Mutating a minibinder against the tautomerase YusQ

The starting design is a 67-residue minibinder that lays its second and third helices against the bacterial tautomerase YusQ.

Target sequence: MPFVRISLPKKLSLVTKNNISEAIHQSLIAEFHIPSADYFHVIEELERHQIKYPESYLGVSHSEEIVYVQITAGQGRTVEQKRKLYHQIATKIAATTEILINNVIIVLLENNGLENWSFGNGEIQEPTHLKK

Starting design: GPEAFLASILSRMSRALDRENFRYYAQAVRERHAKLKAEGDDEGVRKLESRMRKNSYIMLGAALARQ

Structure prediction before any mutation:
């Protein structure tokens, strides 16, 4: 059920883009325990002028090879689960692509109710694997 | 090879959380390295080893700044 938006440089290879998406998905499965079929990703390919970043922020350096990962997920995960998620995403991307670990920026948005999602038909669906 | 390098970086980290985080990265590198080796992708192995060194020094630098 998490919705993921990945903003990245257009010049990256298709393989790199797919590996970024896969790293995020596998990390969500491992740390947020989502079903493996819950794969809702948008890959936004951007030109250099469309990506803005600070060269240094809170002691972290950045470059034009920056990747923004925005994740919207249901609320209720602990700080420890979130910490492990960010670390797993960043290390898997760094191990499987040319993107250096300092250039992976993650923003998590928590959604507070099932009524805030519509998966089609203009309706609210009740996912059976999440219902009591 | 990669194991000797990774072990040397890990040995320079004093905080438990920094070591735990680096071990996780090291495992991800091992898995990718084994896959590339099995595929016979020598250029992929060379590129992975180069990035491994860069990423490891980034993580080490951050760890040392916290000490």
């Amino acid at each position: 059920m998490p919705f993921v938006r990945i903003s990245l440089p257009k010049k990256l290879s298709l393989v790199t883009k797919n590996n970024i998406s896969e790293a995020i998905h596998q990390s969500l499965i491992a740390e947020f325990h989502i079903p493996s079929a819950d794969y809702f990703h948008v890959i936004e390919e951007l030109e250099r002028h469309q990506i803005k970043y600070p060269e240094s922020y809170l002691g972290v350096s950045h470059s034009e090879e920056i990747v923004y990962v925005q994740i919207t997920a249901g609320q209720g995960r602990t700080v420890e689960q979130k910490r492990k998620l960010y670390h797993q995403i960043a290390t898997k991307i760094a191990a499987t692509t040319e993107i250096l670990i300092n250039n992976v920026i993650i923003v998590l948005l928590e959604n507070n109710g099932l009524e805030n999602w519509s998966f089609g038909n203009g309706e609210i669906q009740e996912p059976t694997h999440l219902k009591k | 090879g990669p194991e000797a390098f990774l072990a040397s970086i890990l040995s320079r980290m004093s905080r438990a959380l920094d070591r735990e985080n680096f071990r996780y990265y090291a495992q991800a590198v091992r898995e990718r390295h084994a896959k590339l080796k099995a595929e016979g992708d020598d250029e992929g192995v060379r590129k992975l080893e180069s990035r491994m060194r860069k990423n490891s020094y980034i993580m080490l630098g951050a760890a040392l700044a916290r000490q």

Binder helix 2 follows a target helix from R83 to T96, while binder helix 3 covers the adjoining target loop, T97 to N102. Every structure and binding outcome here comes from computation, with no experiment behind it. Each trial starts from the best design so far and is compared with it.

1. Binder R32, on helix 2, rests against target T96. Is R32Q enhancing, neutral or detrimental for affinity? It is predicted to be enhancing, and is carried forward. Glutamine touches the same threonine, so the contacts do not explain the gain.

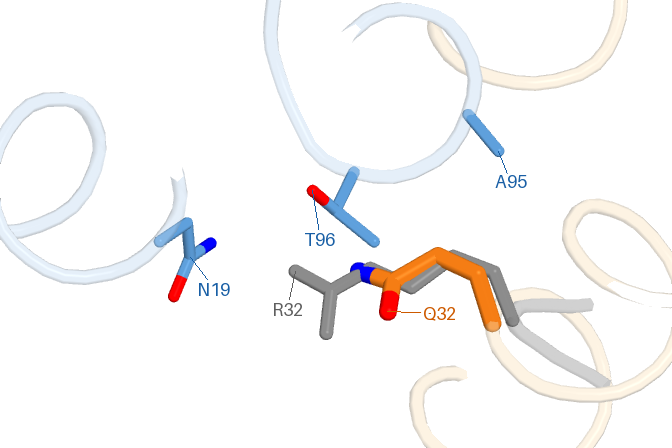
R32Q near target N19, A95 and T96, with the old side chain gray, the new one orange and target residues blue. In every panel, a dashed line is a polar contact in that particular model; the description keeps to bonds found in a majority of the models.

2. Binder Y25 lies across T91, A94 and A95 of the target helix. Does Y25S improve affinity? No, predicted affinity drops sharply, and no reliable bound arrangement emerges. Serine is probably too small and polar to cover this methyl-rich patch as a ring does.

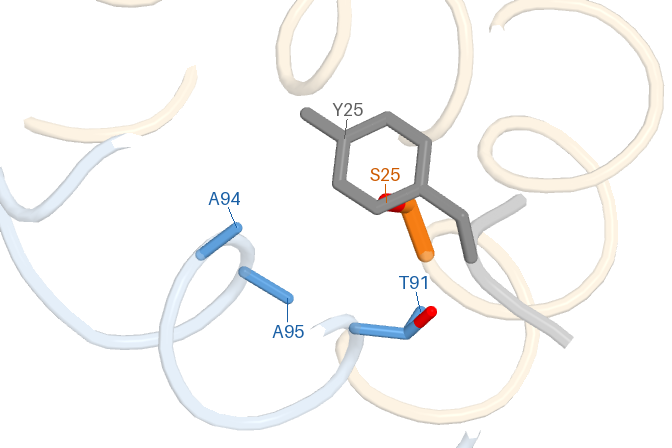
Y25S beside target T91, A94 and A95.

3. Binder Q32 touches target T96. If we swap in Q32N, does the binder hold on any differently? Yes, it is predicted to lose much of its hold. Asparagine trades that contact for a hydrogen bond to the backbone of target A95. Being one carbon shorter, it may be unable to reach the threonine.

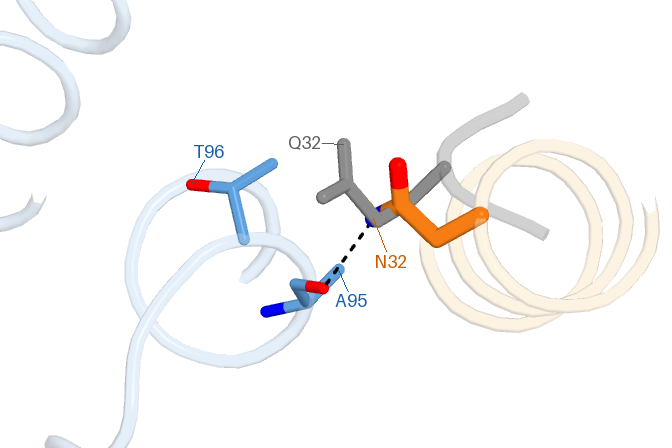
Q32N beside target A95 and T96.

4. On helix 3, binder K54 and N55 both touch target L100, and N55 also sits against target I101 and hydrogen-bonds to the backbone of A94 and I101. What does K54H with N55H do to affinity? It greatly reduces it in the model. H54 finds no stable partner, while H55 touches target E98 and L100 and bonds to the E98 backbone. Losing the original hydrogen bonds may hurt, but neither mutation is tested alone.

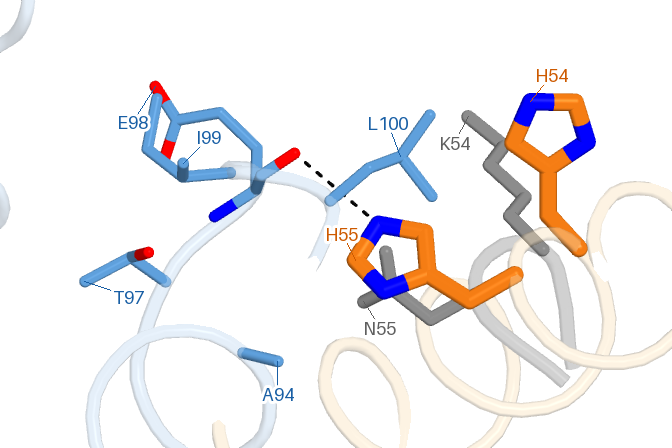
N55H and K54H near target A94, T97, E98, I99 and L100, with the old binder laid onto the new pose.

5. Binder I58, further along helix 3, lies against target L100, I101 and N102. Does I58T leave affinity intact? No, predicted affinity drops. Threonine keeps only the N102 contact, and its hydroxyl may be a poor neighbor for the loop's hydrophobic residues.

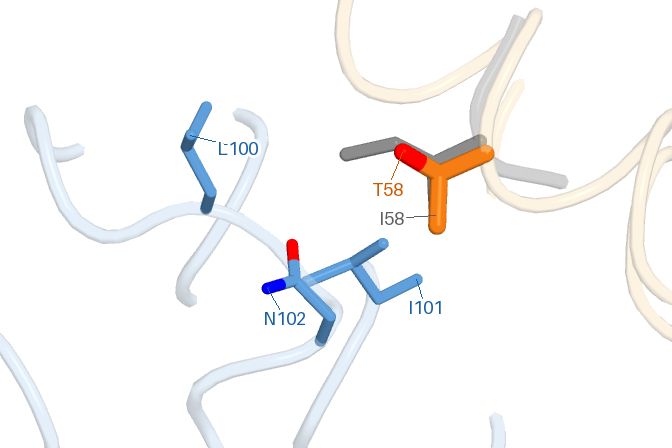
I58T beside target L100, I101 and N102.

6. Binder Y25 covers target T91, A94 and A95, and binder M59 reaches target I101 from helix 3. How should we classify Y25Q with M59G? As strongly detrimental to predicted affinity, with no convincing placement on the target. Both mutations remove nonpolar surface, a plausible cause, though their shares cannot be separated.

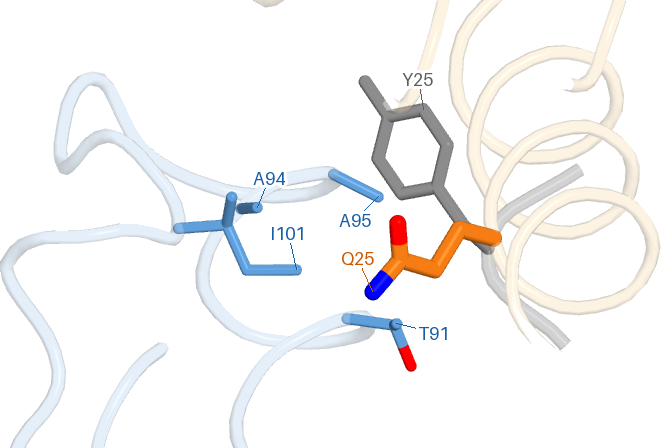
Y25Q near target T91, A94, A95 and I101, with the variant laid onto the earlier design's pose.

7. Binder N55 hydrogen-bonds to the target backbone at A94 and I101. Would N55M improve affinity? No, computed affinity falls steeply. Methionine touches target A94, L100 and I101 but cannot replace the amide's hydrogen bonds, and binder K54 and I58 lose loop contacts. Despite new contacts along helix 2, the missing polar anchor seems costly.

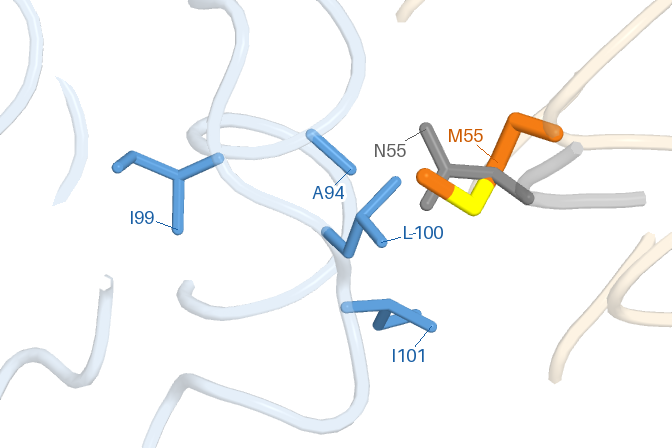
N55M beside target A94, I99, L100 and I101.

8. Binder Y24 touches Q88 on the target helix, while binder R51 lies along target T97 and E98 and hydrogen-bonds to the T97 backbone. With Y24F and R51K swapped in, does the hold change? Yes, the modelled hold is far weaker. F24 touches target H87, Q88 and K92, while K51 keeps only E98. The lost backbone bond is a suspect, although this pair alone cannot show that.

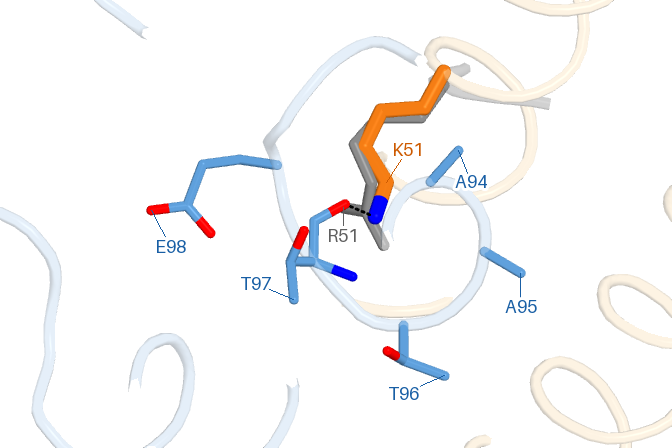
R51K beside target A94, A95, T96, T97 and E98.

9. What does R51K alone do to affinity, given that the arginine bonds to target T97 and touches E98? It reduces predicted affinity severely. Lysine again keeps only E98, so this mutation is enough for a large loss. The charge is unchanged, which suggests that arginine's reach and hydrogen-bonding geometry are what count.

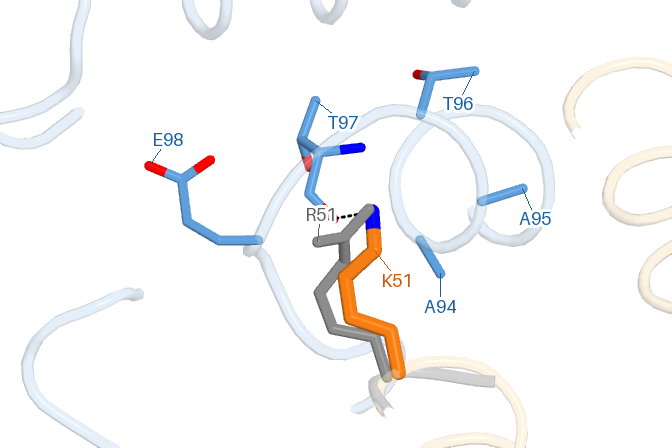
R51K with the target stretch from A94 to E98.

10. Binder I58 spans target L100 to N102. Does affinity stay intact with I58R? No, it is expected to drop a long way. Arginine touches only L100, binder K54 loses that leucine, and binder N55 loses its bond to target I101. A long, charged side chain here may unsettle its neighbors' fit on the loop.

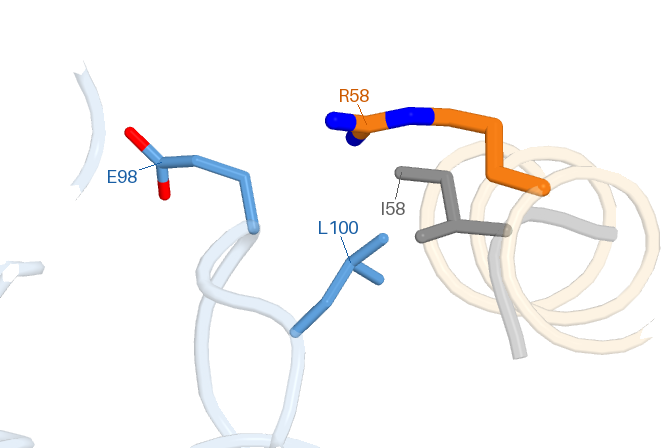
I58R near target E98 and L100, with the old binder laid onto the new pose.

11. Binder Y25 sits on target T91, A94 and A95, and binder Q32 on T96. Is Y25T with Q32Y enhancing, neutral or detrimental? It is predicted to be highly detrimental, and the binder's position becomes uncertain. Losing the ring at 25 could account for this, as with serine, but Q32Y may contribute.

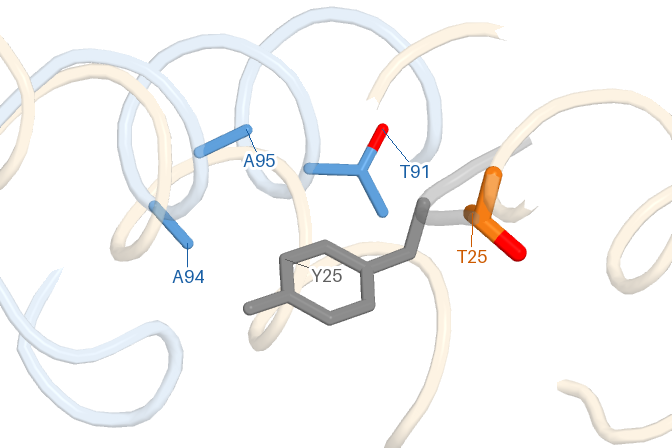
Y25T near target T91, A94 and A95, with the variant laid onto the earlier design's pose.

12. Binder I58 still contacts target L100, I101 and N102. Does I58A improve affinity? Yes, predicted affinity improves, and the mutation joins R32Q in the best design so far. Alanine makes no lasting contact itself, but binder E20 now touches target H87, and binder Y24 touches target K84 and hydrogen-bonds to target E31. A small nonpolar residue may let helix 2 settle differently, without threonine's polarity or arginine's bulk.

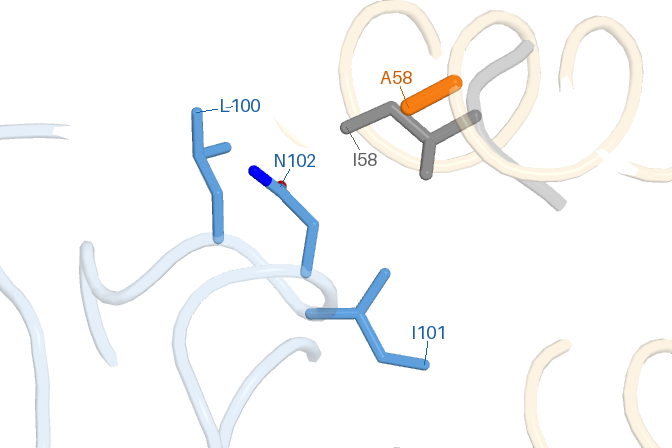
I58A beside target L100, I101 and N102.

13. Binder N21 touches and hydrogen-bonds to target H87, and binder Y25 now covers target T91 and A94. If we swap in N21L and Y25F, does the binder hold on differently? Yes, it is predicted to hold on better, and both are kept. L21 rests on H87 without the bond, and F25 adds target A95, though some contacts go, including binder Y24's bond to target E31. A more hydrophobic face probably suits this helix, but neither mutation can claim the credit alone.

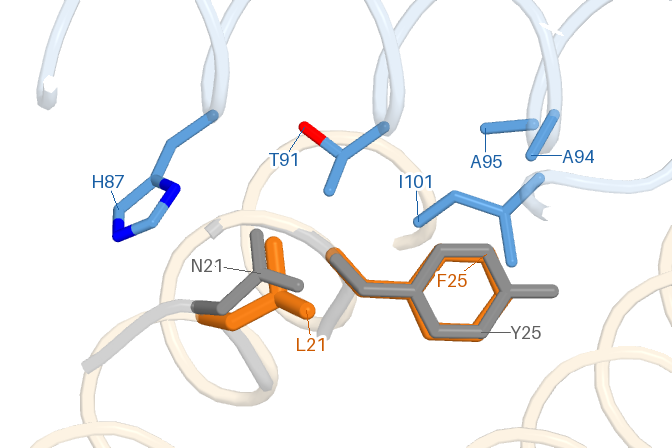
Y25F and N21L near target H87, T91, A94, A95 and I101.

14. Binder E20 touches target H87 and forms a salt bridge with R83, close to the like-charged target E80. Binder N55 bonds to the target I101 backbone. What does E20R with N55D do to affinity? It cuts predicted affinity sharply, leaving no dependable model of the complex. Arginine may repel R83, and aspartate's side chain cannot donate a hydrogen bond, so either could be responsible.

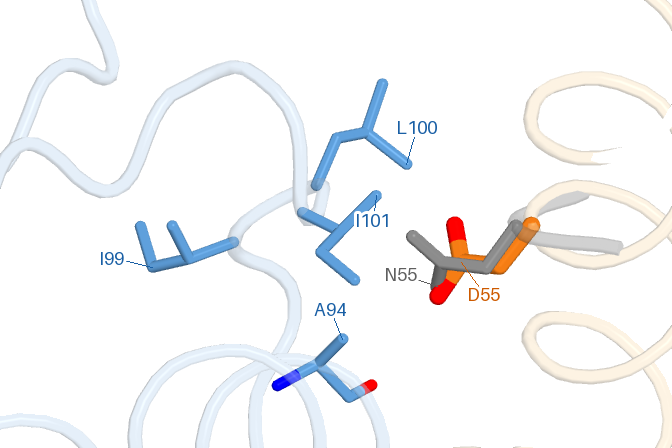
N55D near target A94, I99, L100 and I101, with the variant laid onto the earlier design's pose.

15. Binder F25 covers target T91, A94 and A95, and binder A28 tucks against target T91 and K92. Do F25M and A28I leave affinity intact? No, computed affinity plunges, and the binder cannot be placed with confidence. Methionine lacks the flat ring and isoleucine may crowd a tight spot, but the two effects are entangled.

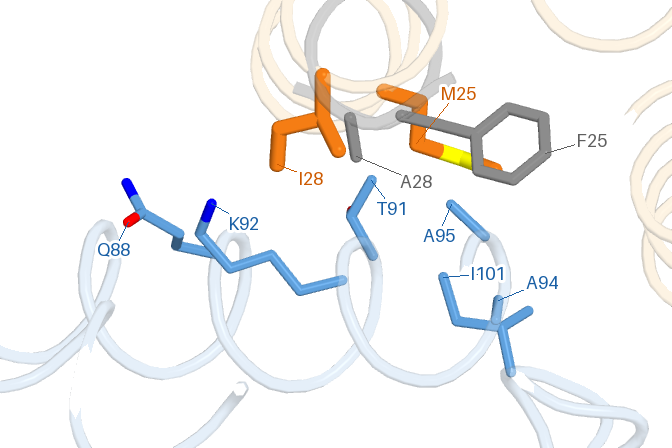
A28I and F25M near target Q88, T91, K92, A94, A95 and I101.

16. Binder Q32 touches target T96, while binder A58 has no consistent partner. How does Q32R with A58I classify? As enhancing, by prediction, so both starting residues are carried forward. R32 keeps T96, I58 regains target L100, I101 and N102, and binder N55 settles against L100 and I101. Fuller coverage of the loop may explain it. The opposite mutations each helped earlier, so their value apparently depends on the surrounding sequence.

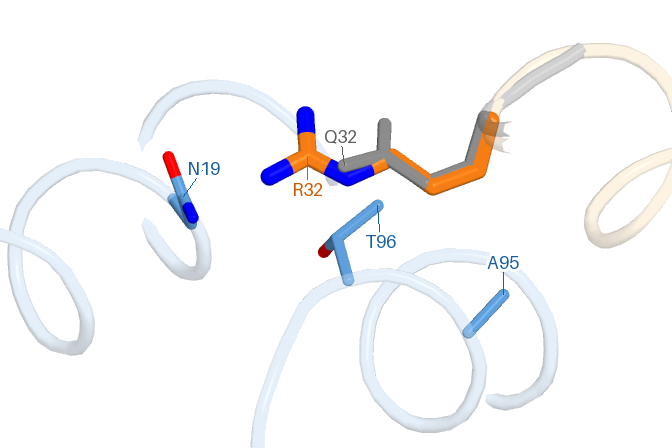
Q32R near target N19, A95 and T96.

17. Binder L21 leans on target H87. Can L21T improve affinity? No, modelled affinity drops heavily. Threonine only grazes target Q88 and T91, and the binder shifts, with its E20 and Y24 also leaving H87. Leucine's longer side chain probably helps keep helix 2 in register.

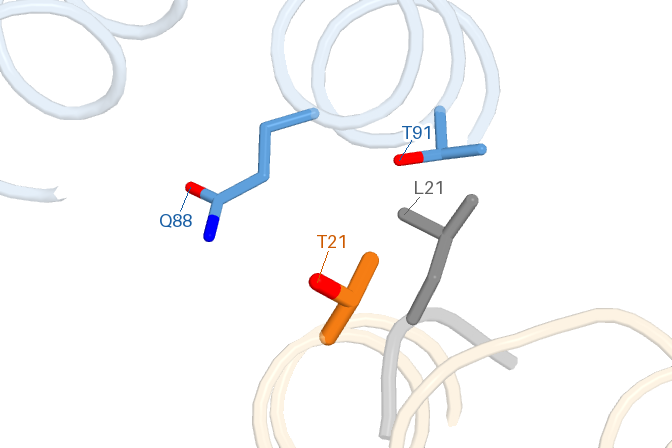
L21T near target Q88 and T91, with the old binder laid onto the new pose.

18. Binder E20 touches target H87 near E80, and binder F25 lies on target T91 and A94. Does swapping in E20D and F25E alter the hold? Yes, the predicted hold is much weaker, with no trustworthy bound structure. A charge on the nonpolar patch is a likely cause, though the shorter acid at 20 is not tested separately.

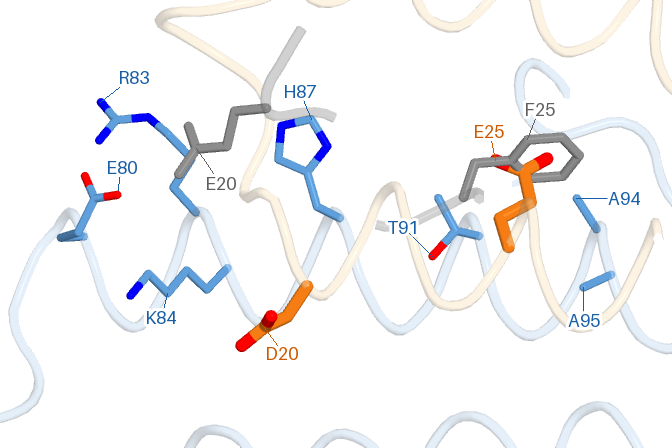
F25E and E20D near target E80, R83, K84, H87, T91, A94 and A95.

The best design overall comes from trial 16. It differs from the start only by N21L and Y25F, yet is predicted to bind far better, with a confidently modelled interface.

Final design: GPEAFLASILSRMSRALDRELFRYFAQAVRERHAKLKAEGDDEGVRKLESRMRKNSYIMLGAALARQ

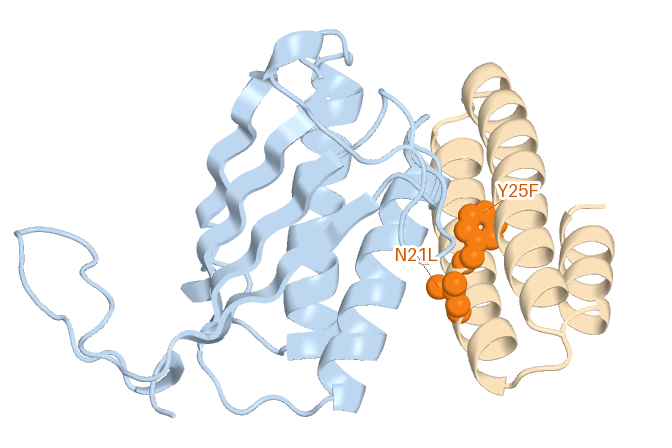
The whole final complex, with the target pale blue, the binder pale orange and side chains that differ from the start as orange spheres.

Against the target helix, the predictions favor a largely hydrophobic binder face: leucine at 21 on target H87, an aromatic ring at 25 on target T91 and A94, and beside them binder Y24 and the small A28. Every variant lacking a ring at 25 fares far worse. At binder position 32, arginine or glutamine reaches target T96, whereas the shorter asparagine is disfavored.

Against the target loop, the predictions favor hydrogen bonds to the backbone, from binder R51 to target T97 and from binder N55 to target I101. Position 58 does best with a nonpolar residue, isoleucine or alanine depending on context. The mutations to avoid are threonine at 21, threonine or arginine at 58, and anything that gives up those backbone bonds, even a change as mild as arginine to lysine.